The target is a bacterial CBS domain containing protein.

Target sequence: MKIEGEALLLRIFIGESDRVEGKLLYRKIVEILRENDIAGATVIRGIMGYGASSRIHTASILTLSGDLPVVIEAVDKEEKIKRVIPIIEKFITKGLITLEKVNVIKYI

Starting minibinder: MPTFRVTVTIDGVEKVIESEADALILGIDEDENLKAFFISEEGVLKVDFGNVDEKDVSIDVEEVN

Computed backbone of the complex, before any changes:
Amino acid sequence: MKIEGEALLLRIFIGESDRVEGKLLYRKIVEILRENDIAGATVIRGIMGYGASSRIHTASILTLSGDLPVVIEAVDKEEKIKRVIPIIEKFITKGLITLEKVNVIKYI
Amino acid sequence: MPTFRVTVTIDGVEKVIESEADALILGIDEDENLKAFFISEEGVLKVDFGNVDEKDVSIDVEEVN
């Protein structure tokens, strides 16, 4: 299904070595997105991570399995994104999930 | 909230971005584009530094007071 107009950008920050049920978590998350008909996902492999030296919540981001983060981005209609979030949350014990409203001008 | 200064040099071309953030993540996507995510309670700022495939890349990160 093609997307044009208002949508949500789902962004997930997790550790590259995180696992669930013997499988890499980021791969499991991509599977869940696909199974729920999310149009597509981009995986960004982290190479460096820095936290502010004076901030306690920064430590939460830096404790992503003790290695580099992976960022998963997906854009789809609000109802589809909101439906998949509770499913993904069940597998994420450390990390960050953010939502951002976007306007899709052109999809390819 | 501190400021992070990211200096990226790709094949001798320097780009400098400063932004306030609680955390900073640098990563590379499937197409070899270098990106930065400046993370705070207010949201995420994403900066795209461009393609780094087979290029000379240096990255310097500084927490600025």

Every structure and every effect on binding described here is a computer prediction, not a measurement.

Q: What happens when the binder's glutamate 63 is changed to methionine?

A: Predicted affinity is about the same, so the starting design remains the parent, the design on which the next change is made. Glu63 hydrogen-bonds to the backbone of target Ser53, while Met63 finds no lasting partner. Binder Ile25 picks up a contact with target Leu62. The lost bond appears dispensable here.

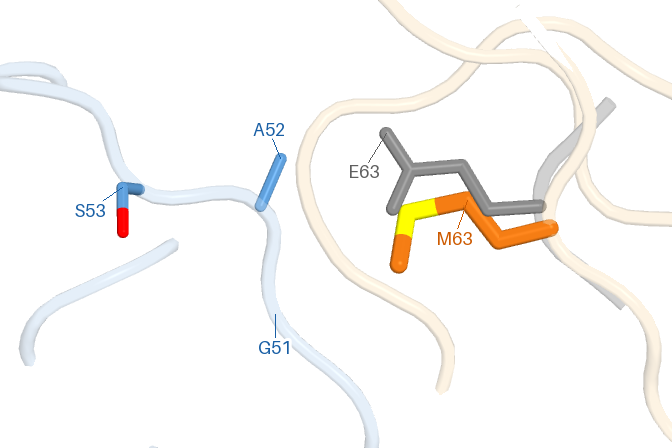
Glutamate 63 to methionine near target Ala52 and Ser53, with the old side chain gray, the new one orange and target residues blue. These views use one predicted model apiece and draw its polar contacts as dashes; the text goes by what most predictions agree on, which may be fewer bonds.

Q: How does the binder fare with aspartate 22 to asparagine and valine 44 to serine?

A: It ranks worse, and the parent stays. Binder Asp22 forms a salt bridge with target Arg55, and binder Val44 rests against target Arg11 and Phe13. The variant cannot be placed reliably on the target. Losing either the charge or the nonpolar contact could be responsible.

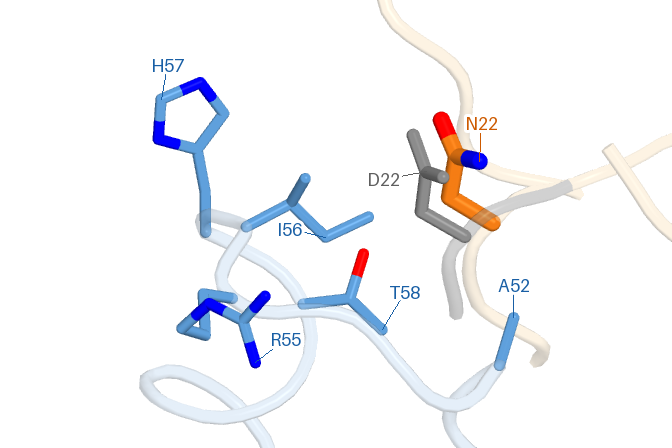
Aspartate 22 to asparagine, with target Ala52, Arg55 and Thr58.

Q: What about phenylalanine 37 to glutamate with glutamate 41 to tryptophan?

A: This pair comes out far behind in the prediction and is dropped. Binder Phe37 lies against target Arg11, Phe13, Ile44 and Val71, whereas binder Glu41 only grazes target His57. No dependable binding arrangement emerges. A charge on that largely hydrophobic patch is the likelier cause, though the two changes are not separated.

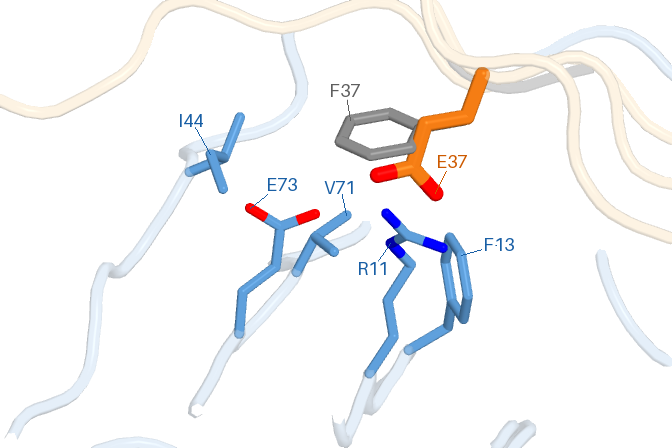
Phenylalanine 37 to glutamate, overlaid on the parent's pose, with target Arg11, Phe13, Ile44 and Val71.

Q: What follows from alanine 23 to aspartate and lysine 35 to tyrosine?

A: Predicted affinity is higher, and both changes pass into the new parent. Binder Asp23, like the alanine, only brushes target Tyr50 and Gly51. Binder Tyr35 leans on target Ile44, as the lysine does. An aromatic ring may suit that nonpolar neighbor better, but the contacts do not reveal which change helps.

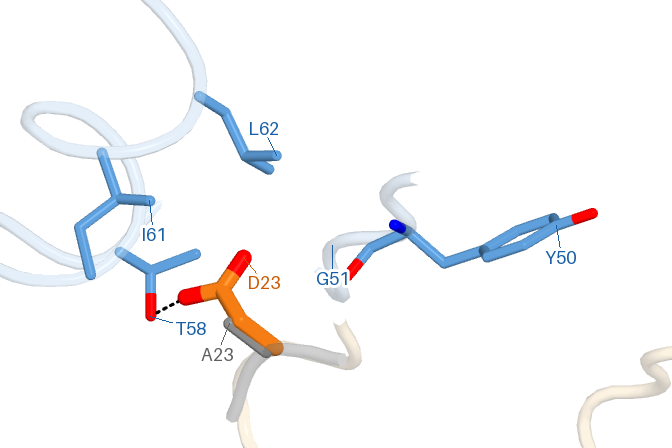
Alanine 23 to aspartate, with target Tyr50, Gly51, Ile61 and Leu62.

Q: How do aspartate 22 to glutamate and lysine 46 to glutamine affect the design?

A: The ranking hardly moves, and neither is kept. Binder Glu22 retains the backbone hydrogen bond to target Ala52 but loses the salt bridge to target Arg55. Binder position 46 trades a salt bridge with target Glu73 for hydrogen bonds to target Arg11 and Glu73, which may compensate.

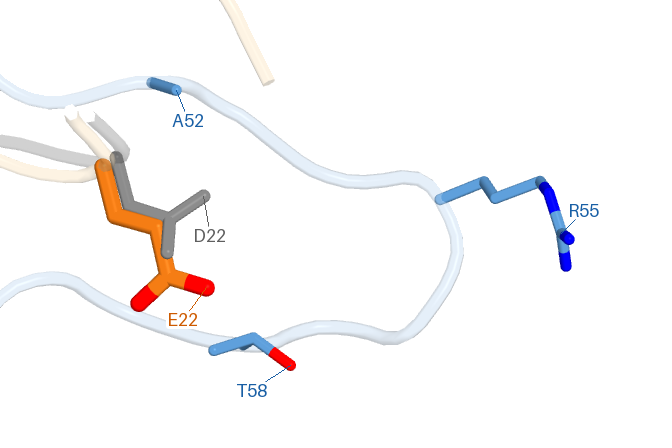
Aspartate 22 to glutamate, with target Ala52, Arg55 and Thr58.

Q: What if a step combines phenylalanine 37 to methionine with glutamate 54 to serine?

A: It is predicted to diminish binding greatly, so the parent stands. The changes remove the ring that covers target Phe13, Ile44 and Val71, along with the charge that pairs with target Arg45, and the variant's placement is uncertain. Flexible methionine may be a poor substitute for a flat ring, although the lost salt bridge could contribute.

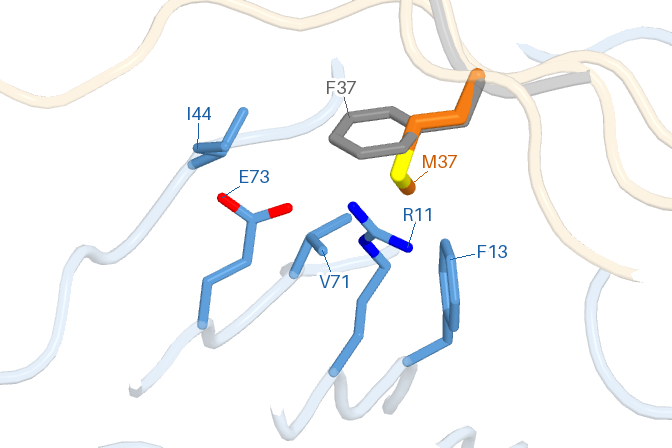
Phenylalanine 37 to methionine, overlaid on the parent's pose, with target Phe13, Ile44 and Val71.

Q: Where do glycine 27 to proline and phenylalanine 37 to tyrosine lead?

A: The variant ranks far worse and is set aside. Binder Gly27 lightly touches target Ile44 through Ile47, between binder residues whose backbones hydrogen-bond to that target strand. Proline could distort this pairing, and tyrosine adds a hydroxyl that may fit poorly where Phe37 sits. With no trustworthy model of the complex, both explanations stay open.

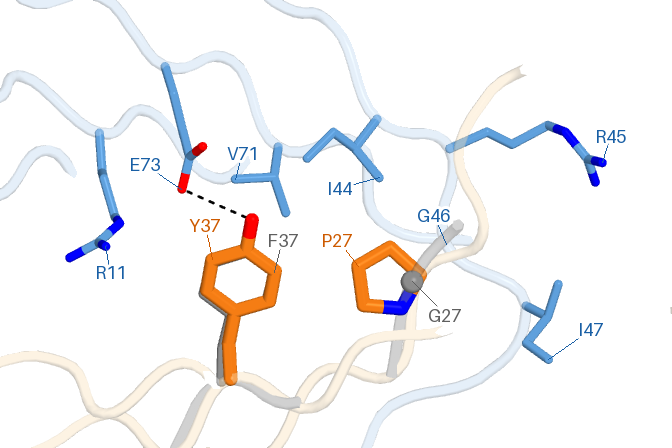
Phenylalanine 37 to tyrosine and glycine 27 to proline, with target Arg11, Ile44 through Ile47, and Val71.

Q: What is the effect of methionine 1 to glutamate plus isoleucine 28 to aspartate?

A: The design comes out level in the prediction, leaving the parent in place. Binder position 1 has no stable contact in either form. Binder Asp28 gives up the side-chain contact with target Ile47 but preserves the backbone hydrogen bond to target Arg45, which seems to matter more.

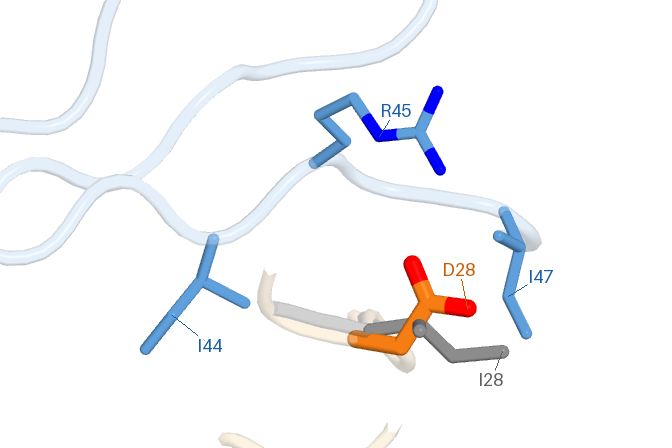
Isoleucine 28 to aspartate, with target Ile44, Arg45 and Ile47.

Q: And methionine 1 to glutamine with glycine 27 to lysine?

A: Predicted affinity is much lower, and both are discarded. The variant settles into no clear position. Since binder Met1 has no regular partner, suspicion falls on position 27, where a long side chain probably lacks room against the target strand around Gly46.

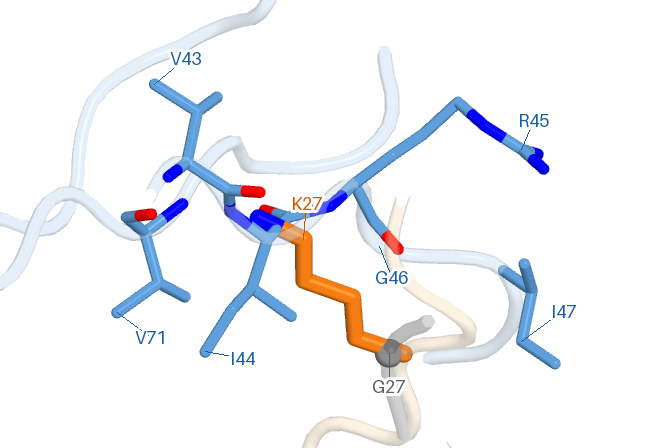
Glycine 27 to lysine, overlaid on the parent's pose, with target Ile44 through Ile47 and Val71.

Q: What does leucine 24 to valine do on its own?

A: It comes out behind in the prediction, so leucine stays. Both residues pair with the backbone of target Tyr50, but only leucine also packs against that residue. Valine is probably too short, and a new contact between binder Leu26 and target Ile47 does not appear to make up for it.

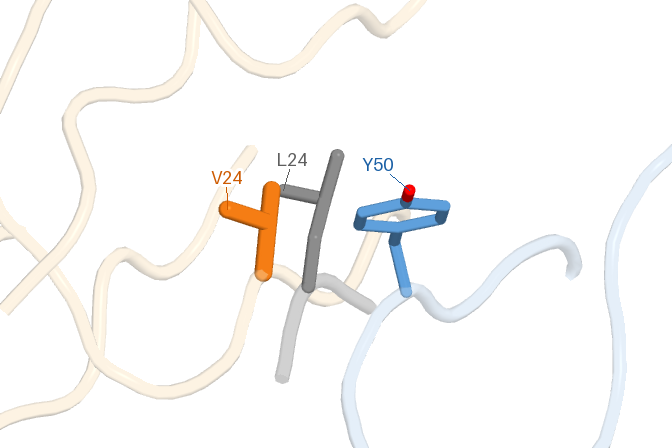
Leucine 24 to valine beside target Tyr50.

Q: How does aspartate 22 to glutamate fare alongside isoleucine 25 to leucine?

A: Together they are predicted to boost binding, and this variant becomes the parent. Binder Glu22 keeps the salt bridge to target Arg55 and adds a backbone hydrogen bond to it. Binder Leu25 holds on to target Phe13 and Pro69 and also reaches Gly46, while binder Glu63 gains contacts with target Ala52 and Ser53. Glu22 brings no gain in its earlier pairing, which hints at a role for leucine's shape without proving it.

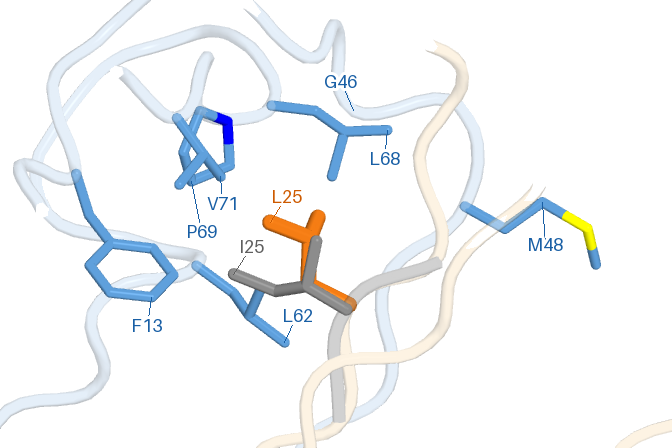
Isoleucine 25 to leucine, with target Phe13, Gly46 and Pro69.

Q: What comes of isoleucine 28 to arginine and lysine 46 to glutamine?

A: Predicted affinity is essentially unchanged, and so is the parent. Binder Arg28 maintains the backbone bond to target Arg45 and lies against target Ile47. Binder Gln46 again replaces a salt bridge with hydrogen bonds to target Arg11 and Glu73. Both positions look tolerant.

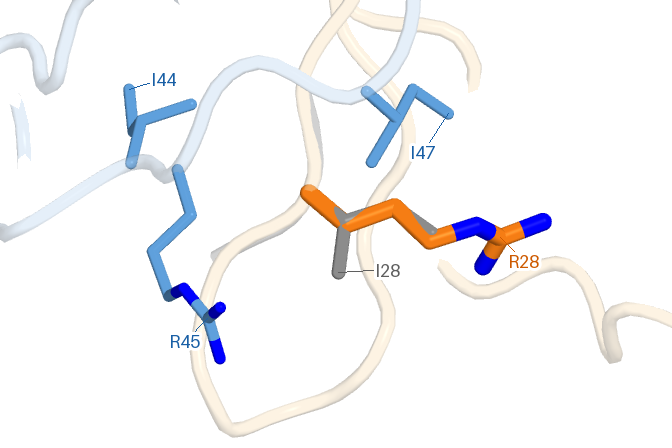
Isoleucine 28 to arginine, with target Ile44, Arg45 and Ile47.

Q: What happens with phenylalanine 4 to leucine?

A: The design comes out ahead in the prediction, and Leu4 is carried forward. Phenylalanine contacts target Tyr50, while leucine contacts both Tyr50 and Ala52. Binder Glu22 gains hydrogen bonds to target Ile56 and His57, although some packing is lost, including binder Leu24 against target Tyr50. The smaller side chain may let the binder settle better against the target loop.

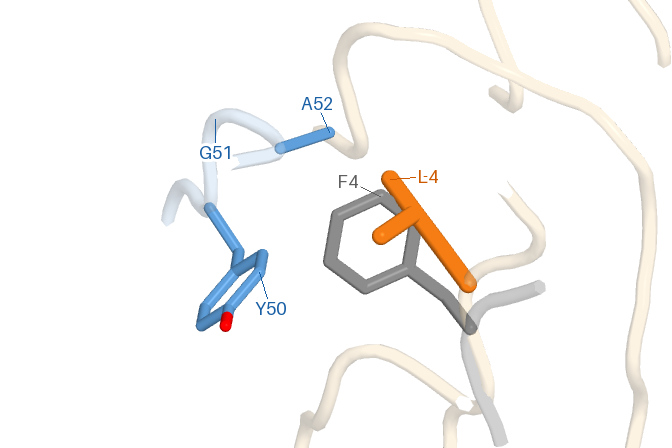
Phenylalanine 4 to leucine, with target Tyr50, Gly51 and Ala52.

Q: How does the design respond to glutamate 54 to lysine?

A: It ranks about the same, and the change is not adopted. Binder Glu54 forms a salt bridge with target Arg45, whereas lysine makes no persistent contact. This ion pair seems to contribute little, as is common when water can surround the charges.

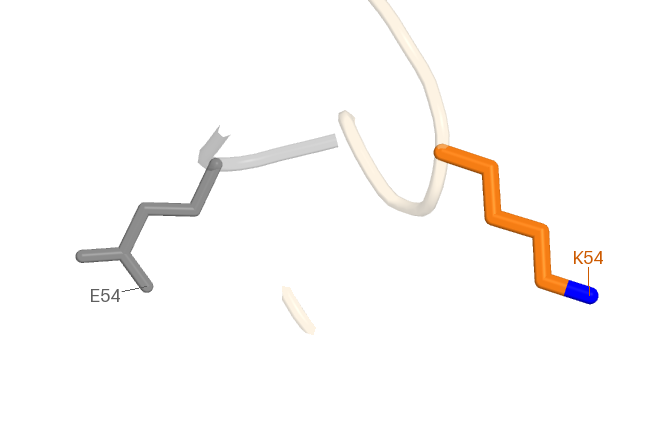
Glutamate 54 to lysine, with the parent overlaid on the variant's pose and no target residue near enough to draw.

Q: What about aspartate 23 to proline?

A: Predicted affinity is far lower, so aspartate remains. In the current parent, binder Asp23 forms a salt bridge with target Arg55, hydrogen-bonds to Ser60 and nestles against Ile61 and Leu62. Proline exchanges all this for contact with target Tyr50, and binder Pro2 and Leu4 lose their hold on target Ala52. Both the missing charge and proline's constrained backbone plausibly contribute.

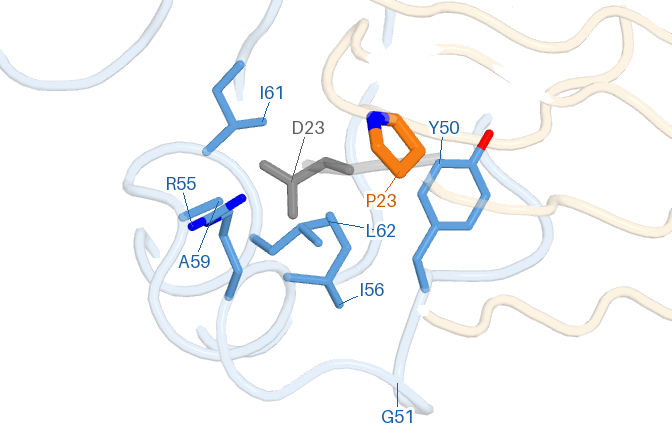
Aspartate 23 to proline, with target Tyr50, Arg55, Ile61 and Leu62.

Q: What does glutamate 41 to serine bring?

A: The prediction is roughly a tie, and the parent is retained. Binder Glu41 now hydrogen-bonds to target His57, which serine merely skims. The salt bridge from binder Glu22 to target Arg55 also disappears, suggesting that neither interaction is essential.

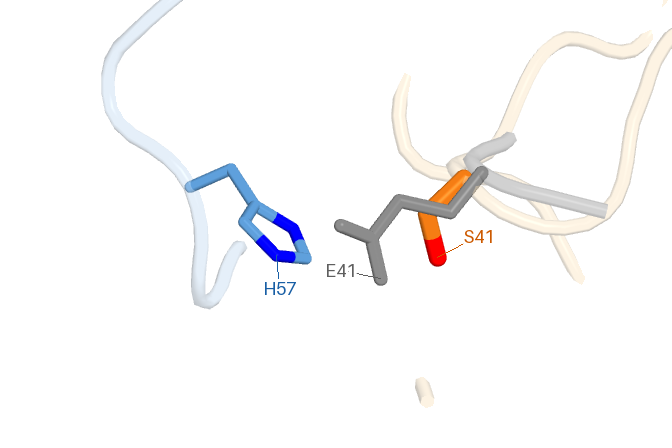
Glutamate 41 to serine beside target His57.

Q: How do leucine 25 to arginine and leucine 26 to isoleucine turn out?

A: They rank far worse and are not kept. Binder Arg25 still meets target Phe13 and Pro69, and binder Ile26 still pairs with the backbone of target Ile47 and Met48, but binder Glu22 lets go of target Arg55. The local contacts explain little. Burying a charge among hydrophobic residues is a likely cost, though isoleucine may share the blame.

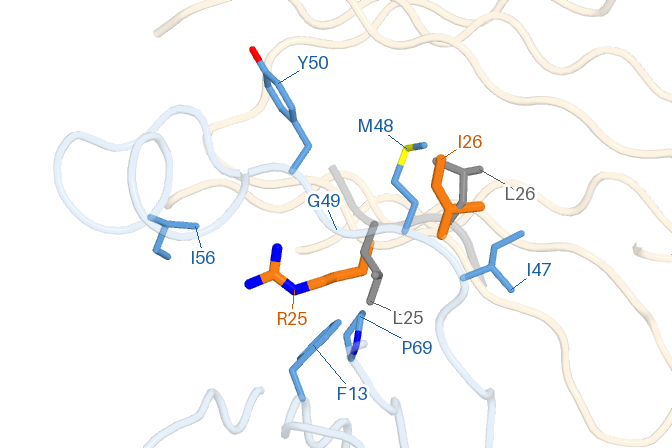
Leucine 25 to arginine and leucine 26 to isoleucine, with target Phe13, Ile47, Met48 and Pro69.

Q: What results from glutamate 62 to aspartate?

A: Predicted binding holds steady, and the parent is not replaced. Either side chain makes only glancing contact with target Tyr50, so shortening it probably disturbs little.

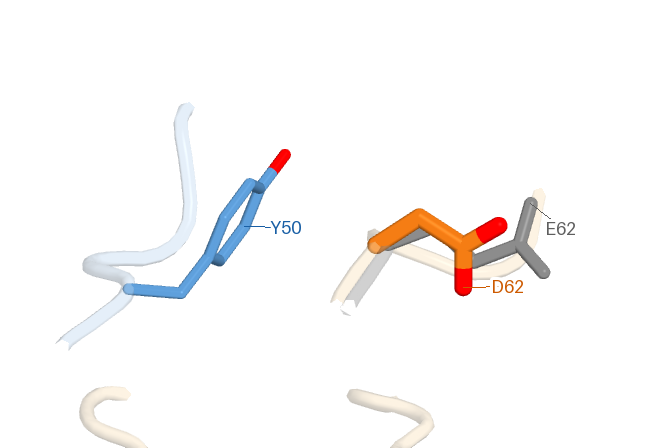
Glutamate 62 to aspartate near target Tyr50.

Q: What happens with glycine 27 to phenylalanine and isoleucine 39 to tyrosine?

A: This step falls far behind in the prediction and is dropped. Binder Gly27 sits close to the target strand, and binder Ile39 touches target Phe13 and Ile61. The variant has no convincing docked arrangement, and either larger residue could crowd the interface. Every replacement of Gly27 accompanies a large predicted loss, although none is tested alone.

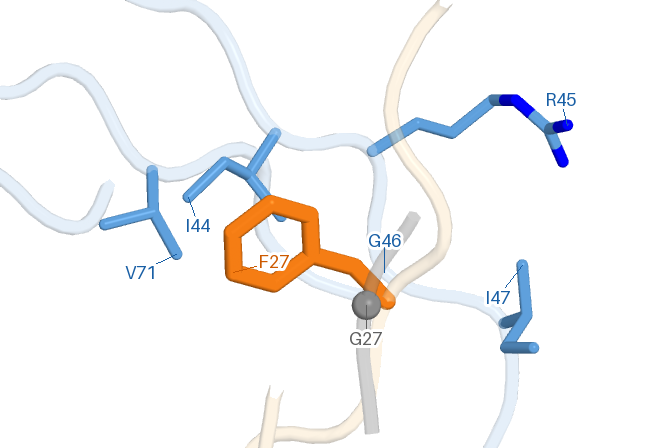
Glycine 27 to phenylalanine, overlaid on the parent's pose, with target Ile44 through Ile47 and Val71.

The best design overall carries phenylalanine 4 to leucine, aspartate 22 to glutamate, alanine 23 to aspartate, isoleucine 25 to leucine and lysine 35 to tyrosine. It ranks far better than the start, and its interface is predicted with confidence.

Final minibinder: MPTLRVTVTIDGVEKVIESEAEDLLLGIDEDENLYAFFISEEGVLKVDFGNVDEKDVSIDVEEVN

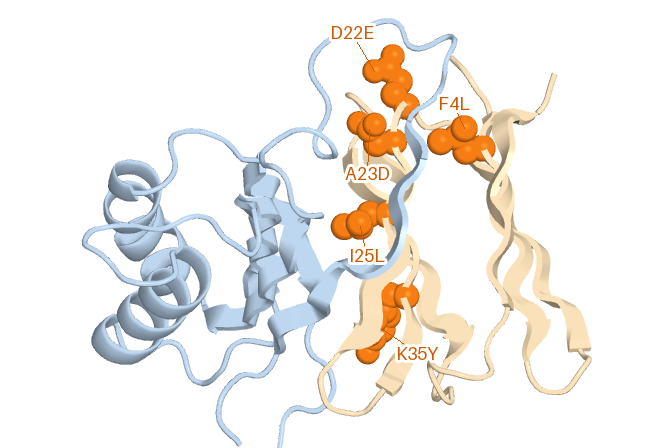
The final complex, with the target pale blue, the binder pale orange and the side chains that differ from the start as orange spheres.

The predictions favor a binder whose strand at positions 22 to 28 pairs, backbone to backbone, with the target stretch from Arg45 to Ala52. Along that binder strand they favor leucine over valine at 24, nonpolar leucines at 25 and 26, and glycine at 27. The best design has acidic residues at 22 and 23, facing the target loop from Arg55 to Leu62.

Beside the strand, the predictions favor hydrophobic cover for target Phe13, Ile44 and Val71, supplied by binder Phe37 with Tyr35, Ile39 and Val44 around it. At binder position 4, leucine is preferred to phenylalanine against target Tyr50 and Ala52.

The predictions argue against proline at binder position 23 and, on the evidence of paired changes, against replacing Gly27 or Phe37 or putting a charge at 25. Binder positions 28, 46, 62 and 63 tolerate the changes tried, as do 41 and 54 when changed alone, so peripheral polar contacts appear to count for less than strand pairing and hydrophobic fit.